Student: The target is an anti-sigma factor antagonist from Streptomyces: MKSFTVTVEQQPGLTLITVAGELDLQTLPAVEDATVVVPLGGKVLHVELSGVPFMDSSGLNLLLRLRRRMRQEAGHLVVSGLQEQPAGLLRLTGTYELLTAADSVGVTSPVGRRSPSRV

The starting minibinder is: SERAALERIAEEIKRNGEEESLIIVAHSPSQPPAVVRRAVRRIARFFRREGLPRVRVSALEVTPEIPNIPDDGSPHIVQLRGDPPPGAEVRLQ

Predicted complex (target, then binder):
Amino acid sequence: MKSFTVTVEQQPGLTLITVAGELDLQTLPAVEDATVVVPLGGKVLHVELSGVPFMDSSGLNLLLRLRRRMRQEAGHLVVSGLQEQPAGLLRLTGTYELLTAADSVGVTSPVGRRSPSRV
Amino acid sequence: SERAALERIAEEIKRNGEEESLIIVAHSPSQPPAVVRRAVRRIARFFRREGLPRVRVSALEVTPEIPNIPDDGSPHIVQLRGDPPPGAEVRLQ
């Protein structure tokens, strides 16, 4: 039985969600539940994945949905700590720059551009 | 054929030692969910029979945010590998 944990830390203008374990269809609901408190408007949702050695396509779809939600609310998604396999999935699908780009003082991508587009 | 392409993928995984690879069944939003689930199960079973039980198979619904995987109206296989080249694309029945 594999371990999976999700922690949420909130402060004004920032919600940090830290994920540890394999992110797949069976573990996805725990992350979805944590995002129910995602702040509205002008706020940052930071998803930290340094504890995630494996992510399948359901994990990718979650990140894309979160990005859409934050953009709709004039906020920003920050993704950090991508390990080799999750980063490879993002590169394979062409979503790496989309998910790692920052349009302010954001996380510097190890292989990509910073802030490729405006808000 | 699908079987021949899957056999080639399995041989490459064994040769390269990538036995924990992710196999993606990419599909359009218009594909019936039951068809997609059957394809995922069929492909997962194929890899188990090939002695690769740690190869994982998952479905990916292709949206405009996913530019590198075409939506050609049929489910197809995309293999996630560590380095180029990418895996083979296989049209599903």

Where do they meet?

Tutor: The binder's second strand runs past target E22, F54, D56 and the helix beginning at S57. The following binder loop lies against target L64, R68 and residues 92–95, and the third strand meets target G88, L89 and L92. All structures and binding outcomes here are computed, not measured.

Student: The first trial mutates the binder with D83->G. Is predicted binding stronger or weaker?

Tutor: Neither. Neither residue makes lasting target contact from this loop. Binder E65 loses some packing against target R68, to little effect. The baseline, our best design so far, stays.

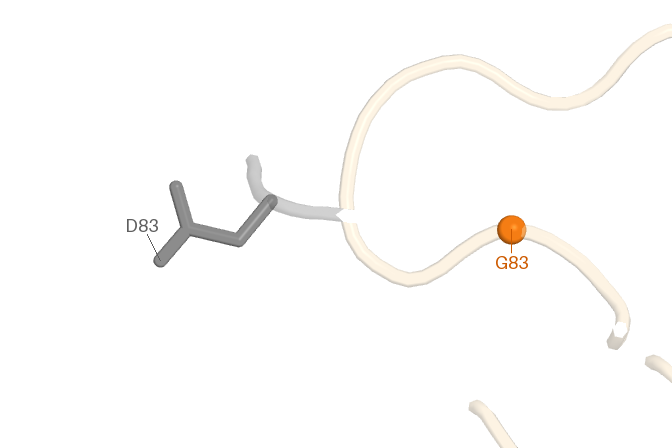
Binder D83->G, with no target residue near enough to draw; close-ups show old side chains gray, new ones orange and target residues blue. The close-ups each come from a single predicted structure, whose polar contacts are dashed; the description keeps to bonds found in a majority of the models.

Student: Is P67->E a predicted upgrade or downgrade?

Tutor: An upgrade, and the new baseline. Proline rests against target G94, whereas glutamate forms a backbone-to-backbone hydrogen bond with target T93. Proline lacks an amide hydrogen and restricts the loop, so the benefit probably comes from the backbone.

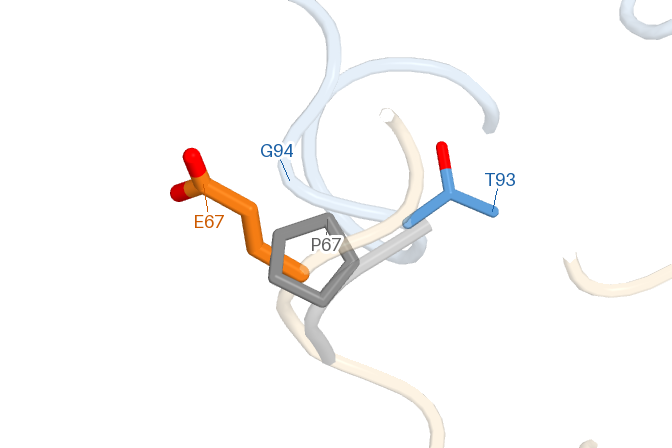
Binder P67->E beside target T93 and G94.

Student: Say we make I66->A. Does the model give a gain or a loss?

Tutor: A large loss, with no reliable binding mode. This loop isoleucine nestles against target L64 and T93, and alanine is probably too small to cover them.

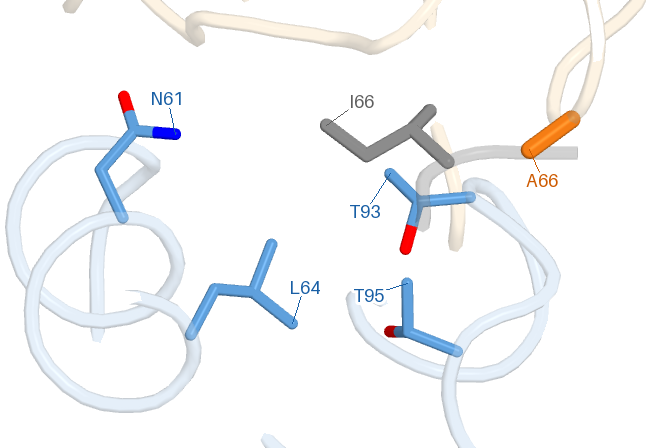
Binder I66->A near target L64 and T93.

Student: Do Q79->I and L80->Y together predict stronger or weaker binding?

Tutor: Much weaker, and the placement becomes uncertain. On the third strand, Q79 only grazes target L92, while L80 sits against target G88, L89 and L92. Tyrosine might crowd that patch, but either mutation could be responsible.

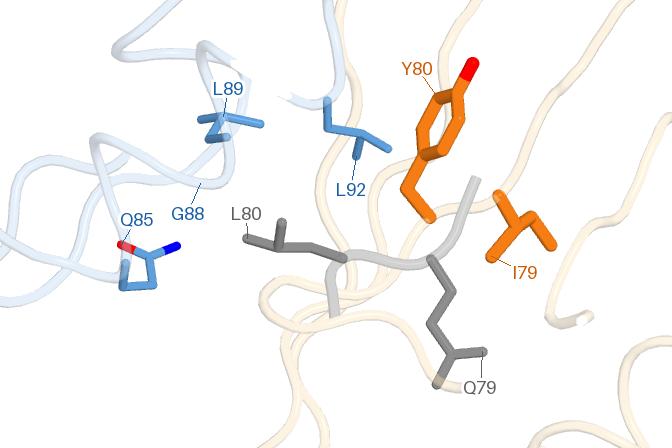
Binder Q79->I and L80->Y near target G88, L89 and L92.

Student: Is N68->M an expected upgrade or downgrade?

Tutor: A large downgrade. The loop asparagine hydrogen-bonds to the backbone of target R91 and T93 and lies against T93 and G94. Methionine keeps only the T93 packing, presumably because it lacks the side-chain amide that helps secure the loop.

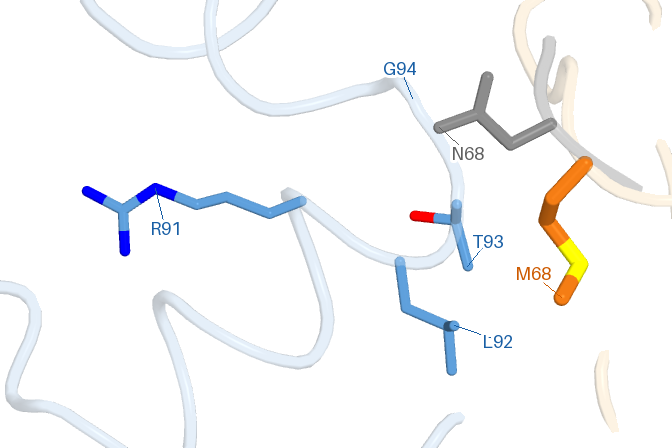
Binder N68->M beside target residues 91–94.

Student: Suppose we combine E67->P and Q79->Y. Predicted gain or loss?

Tutor: A large loss. Proline trades the hydrogen bond with target T93 for its old G94 contact, undoing the earlier improvement. Tyrosine still just brushes target L92, though the size of the drop suggests it also contributes.

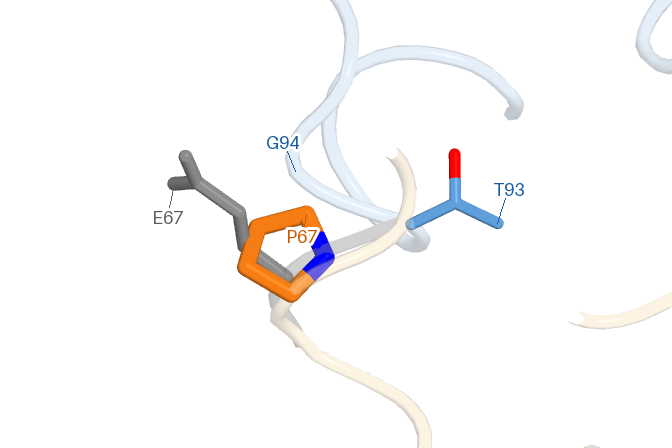
Binder E67->P beside target T93 and G94.

Student: Is L22->H modelled as stronger or weaker?

Tutor: Weaker. Both side chains reach from the first strand to target F54 and D56, so the contacts don't explain it. A flat, polar ring may fit less well than leucine.

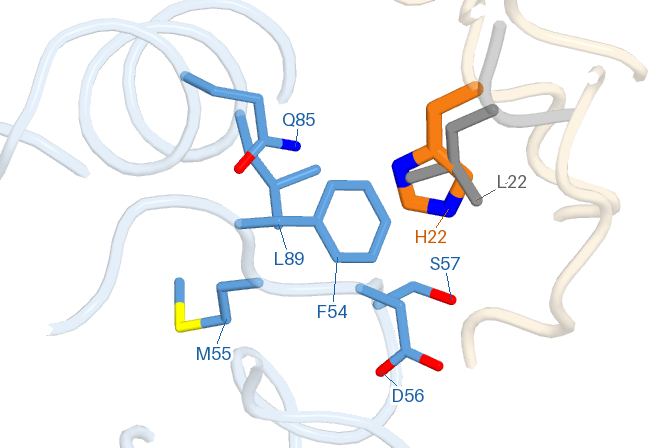
Binder L22->H near target F54 and D56.

Student: Are I24->E and R56->E together a predicted upgrade or downgrade?

Tutor: A large downgrade, without a dependable complex. Binder I24 touches target S57, while R56, on the second strand, salt-bridges to target E22 and leans on F54, despite the like-charged target K2 nearby. Glutamates could be repelled by target E22 and D56, but their effects aren't separated.

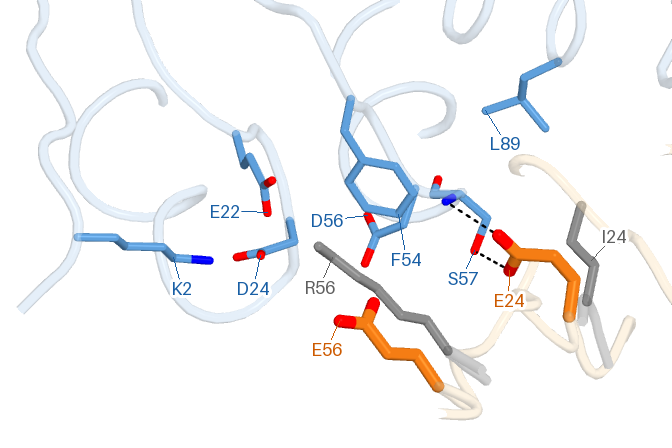
Binder I24->E and R56->E near target E22, F54, D56 and S57.

Student: Say we pair S58->A with E65->Q. Computed gain or loss?

Tutor: A large loss, leaving the docking in doubt. Strand residue S58 touches target D56 and hydrogen-bonds to S57. Loop residue E65 lies along target L64 and L98 and salt-bridges to R68. The mutations remove a hydroxyl and a charge, and either could matter.

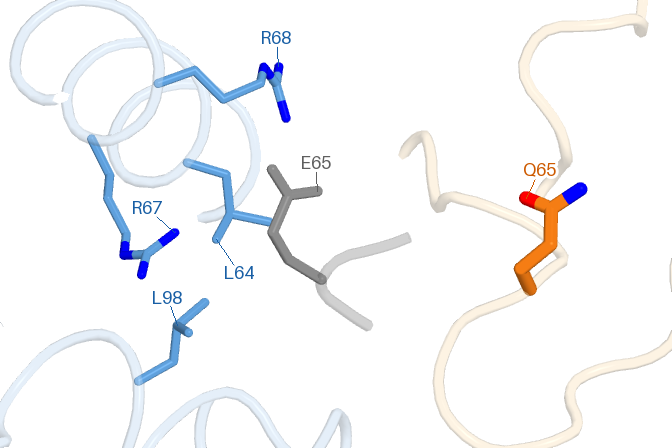
Binder E65->Q near target L64, R68 and L98.

Student: Would L22->R be expected to bind more strongly or weakly?

Tutor: Far more weakly, with no trustworthy arrangement. Arginine might seem to suit target D56, but leucine's compact, nonpolar fit against F54 and D56 apparently counts for more.

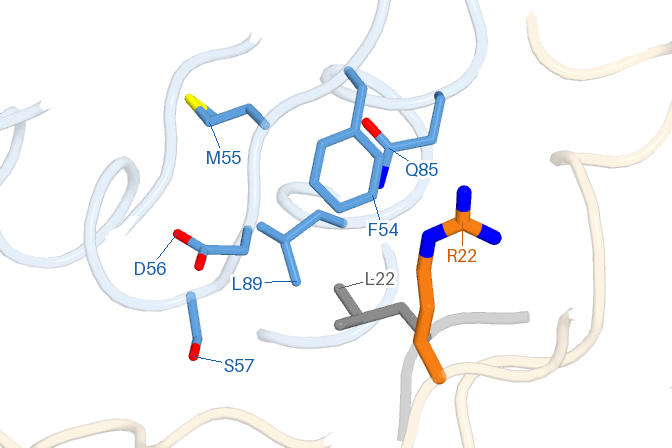
Binder L22->R near target F54 and D56.

Student: Is L60->H an upgrade or a downgrade in the model?

Tutor: A large downgrade, and the binder finds no convincing position. This second-strand leucine contacts target S57 and the target's own L60. Histidine changes both shape and polarity, which probably spoils that hydrophobic pairing.

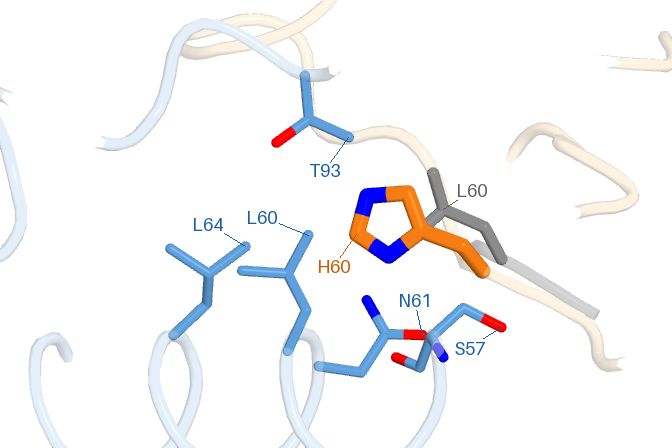
Binder L60->H near target S57 and L60.

Student: Say we introduce E65->K. Predicted gain or loss?

Tutor: A large loss, again without a reliable structure. Glutamate pairs with target R68, whereas lysine would face it with a like charge, a plausible cause.

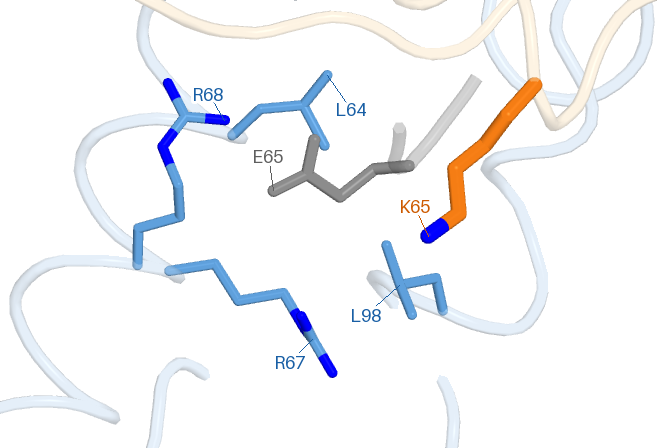
Binder E65->K near target L64, R68 and L98.

Student: Is L60->I predicted to be stronger or weaker?

Tutor: Much weaker, with the binding mode unresolved. Isoleucine is similarly hydrophobic but branches nearer the backbone. Together with histidine, this suggests that the spot by target S57 and L60 selects for leucine's shape.

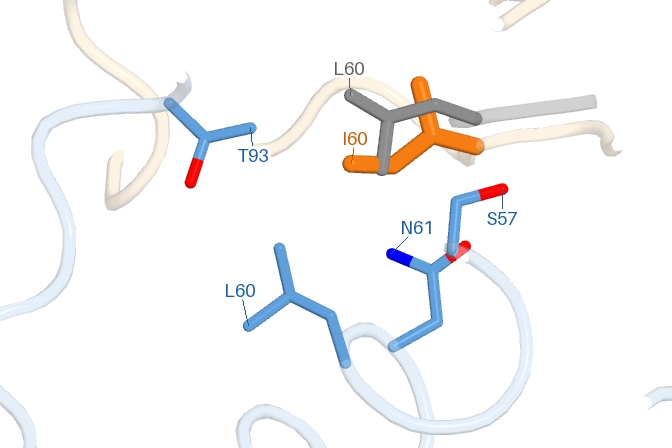
Binder L60->I near target S57 and L60.

Student: Are E20->N and I66->V together a computed upgrade or downgrade?

Tutor: An upgrade, and both join the baseline. Loop position 20 has no persistent target contact before or after. Valine touches target L64, T93 and T95 only lightly, where isoleucine sits firmly against the first two. The contacts don't explain the gain, and neither mutation can be credited alone.

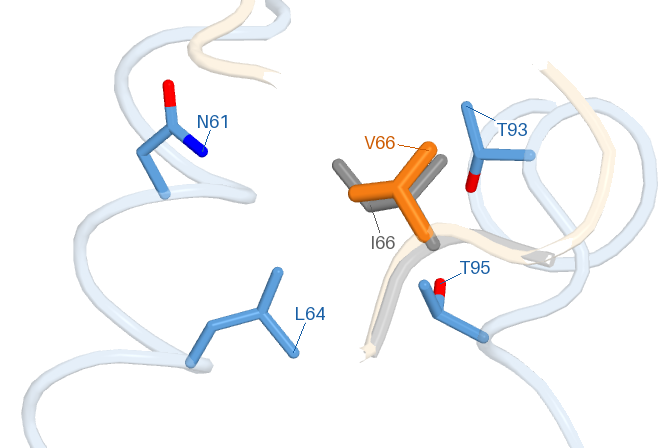
Binder I66->V near target L64, T93 and T95.

Student: Suppose we make N68->F. Expected gain or loss?

Tutor: A large loss. The hydrogen bonds to the backbone of target R91, L92 and T93 vanish, leaving only packing against T93. The binder shifts, with V78 leaving target L92, and L80 leaving target Q85 and G88. Like methionine, phenylalanine apparently cannot replace a small polar anchor.

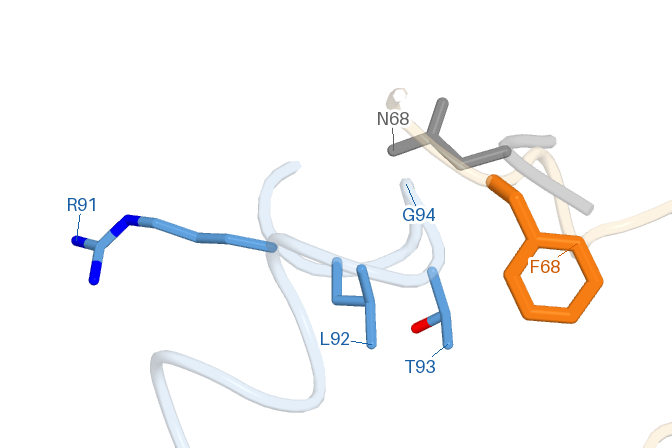
Binder N68->F beside target residues 91–94.

Student: Do E67->P and Q79->A together give a stronger or weaker predicted binder?

Tutor: A much weaker one. Proline again swaps the bond with target T93 for G94 contact, and alanine still skims target L92. Binder N20 and L22 pick up target F54 and L89 respectively, but binder E61 loses its backbone hydrogen bond to target N61. Both mutations may contribute.

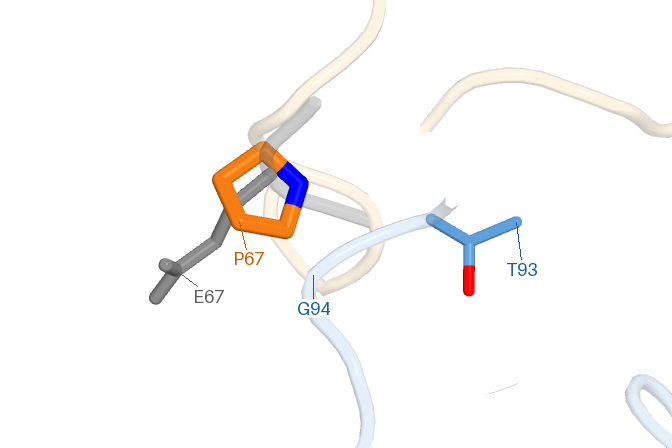
Binder E67->P beside target T93 and G94.

Student: On this baseline, is D83->G a predicted upgrade or downgrade?

Tutor: Neither; it is a sideways move and isn't kept. The position still has no consistent contact with the target.

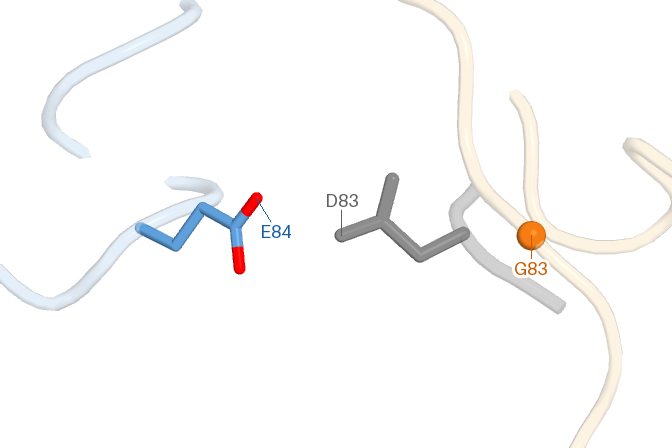
Binder D83->G near target E84.

Student: Say we make Q79->A alone. Modelled gain or loss?

Tutor: A large loss, so it could account for the earlier pair's drop even without proline. Both residues scarcely reach target L92, but neighboring binder L80 loses contact with target Q85. Glutamine may help position the third strand, though the contacts don't establish that.

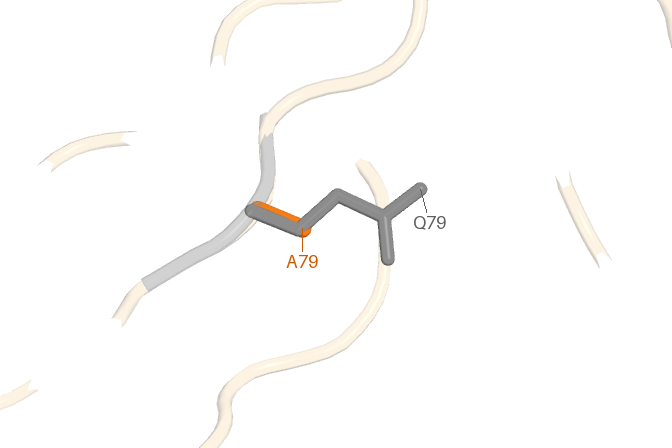
Binder Q79->A, with no target residue near enough to draw.

Student: Is L22->F predicted to bind more strongly or weakly?

Tutor: Far more weakly. Leucine touches target D56 in this baseline, and phenylalanine adds F54, so the contacts don't explain the drop. As with histidine and arginine, a bulkier or differently shaped side chain may fit poorly.

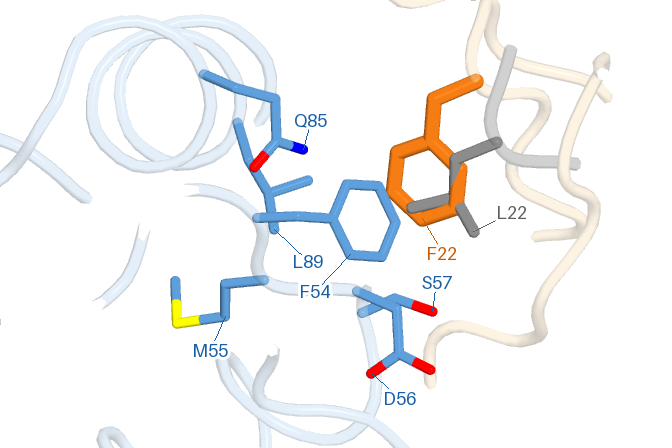
Binder L22->F near target F54 and D56.

Student: Which design is best overall?

Tutor: The one carrying E20->N, I66->V and P67->E, with a confidently modelled interface and far better predicted binding than the start: SERAALERIAEEIKRNGEENSLIIVAHSPSQPPAVVRRAVRRIARFFRREGLPRVRVSALEVTPEVENIPDDGSPHIVQLRGDPPPGAEVRLQ

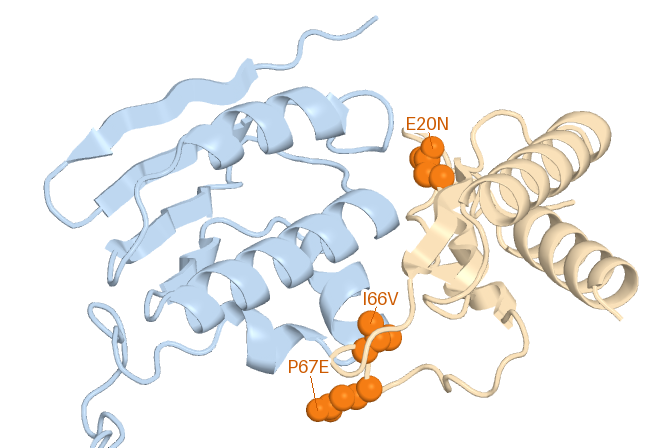
The final complex, with the target pale blue, the binder pale orange and side chains that differ from the start as orange spheres.

Student: So what does this target want from a binder?

Tutor: The predictions favor a loop that hydrogen-bonds to the backbone of target residues 91–93, with asparagine at binder 68 and glutamate rather than proline at 67. They favor an acid at binder 65 facing target R68, and a branched hydrophobic residue at 66 near target L64, with valine tested only alongside N20.

On the strands, they favor leucine at binder 22 and 60, by target D56 and L60 respectively, and glutamine at 79 despite its slight contact. Binder R56 pairs with target E22, S58 bonds to target S57, and V78 and L80 cover target L92, though none is tested alone.

The predictions argue against hydrophobic replacements for binder N68, alanine at 66 or 79, a positive charge facing target R68, and reshaping the leucines at 22 and 60, even when the substitution looks conservative or adds contact.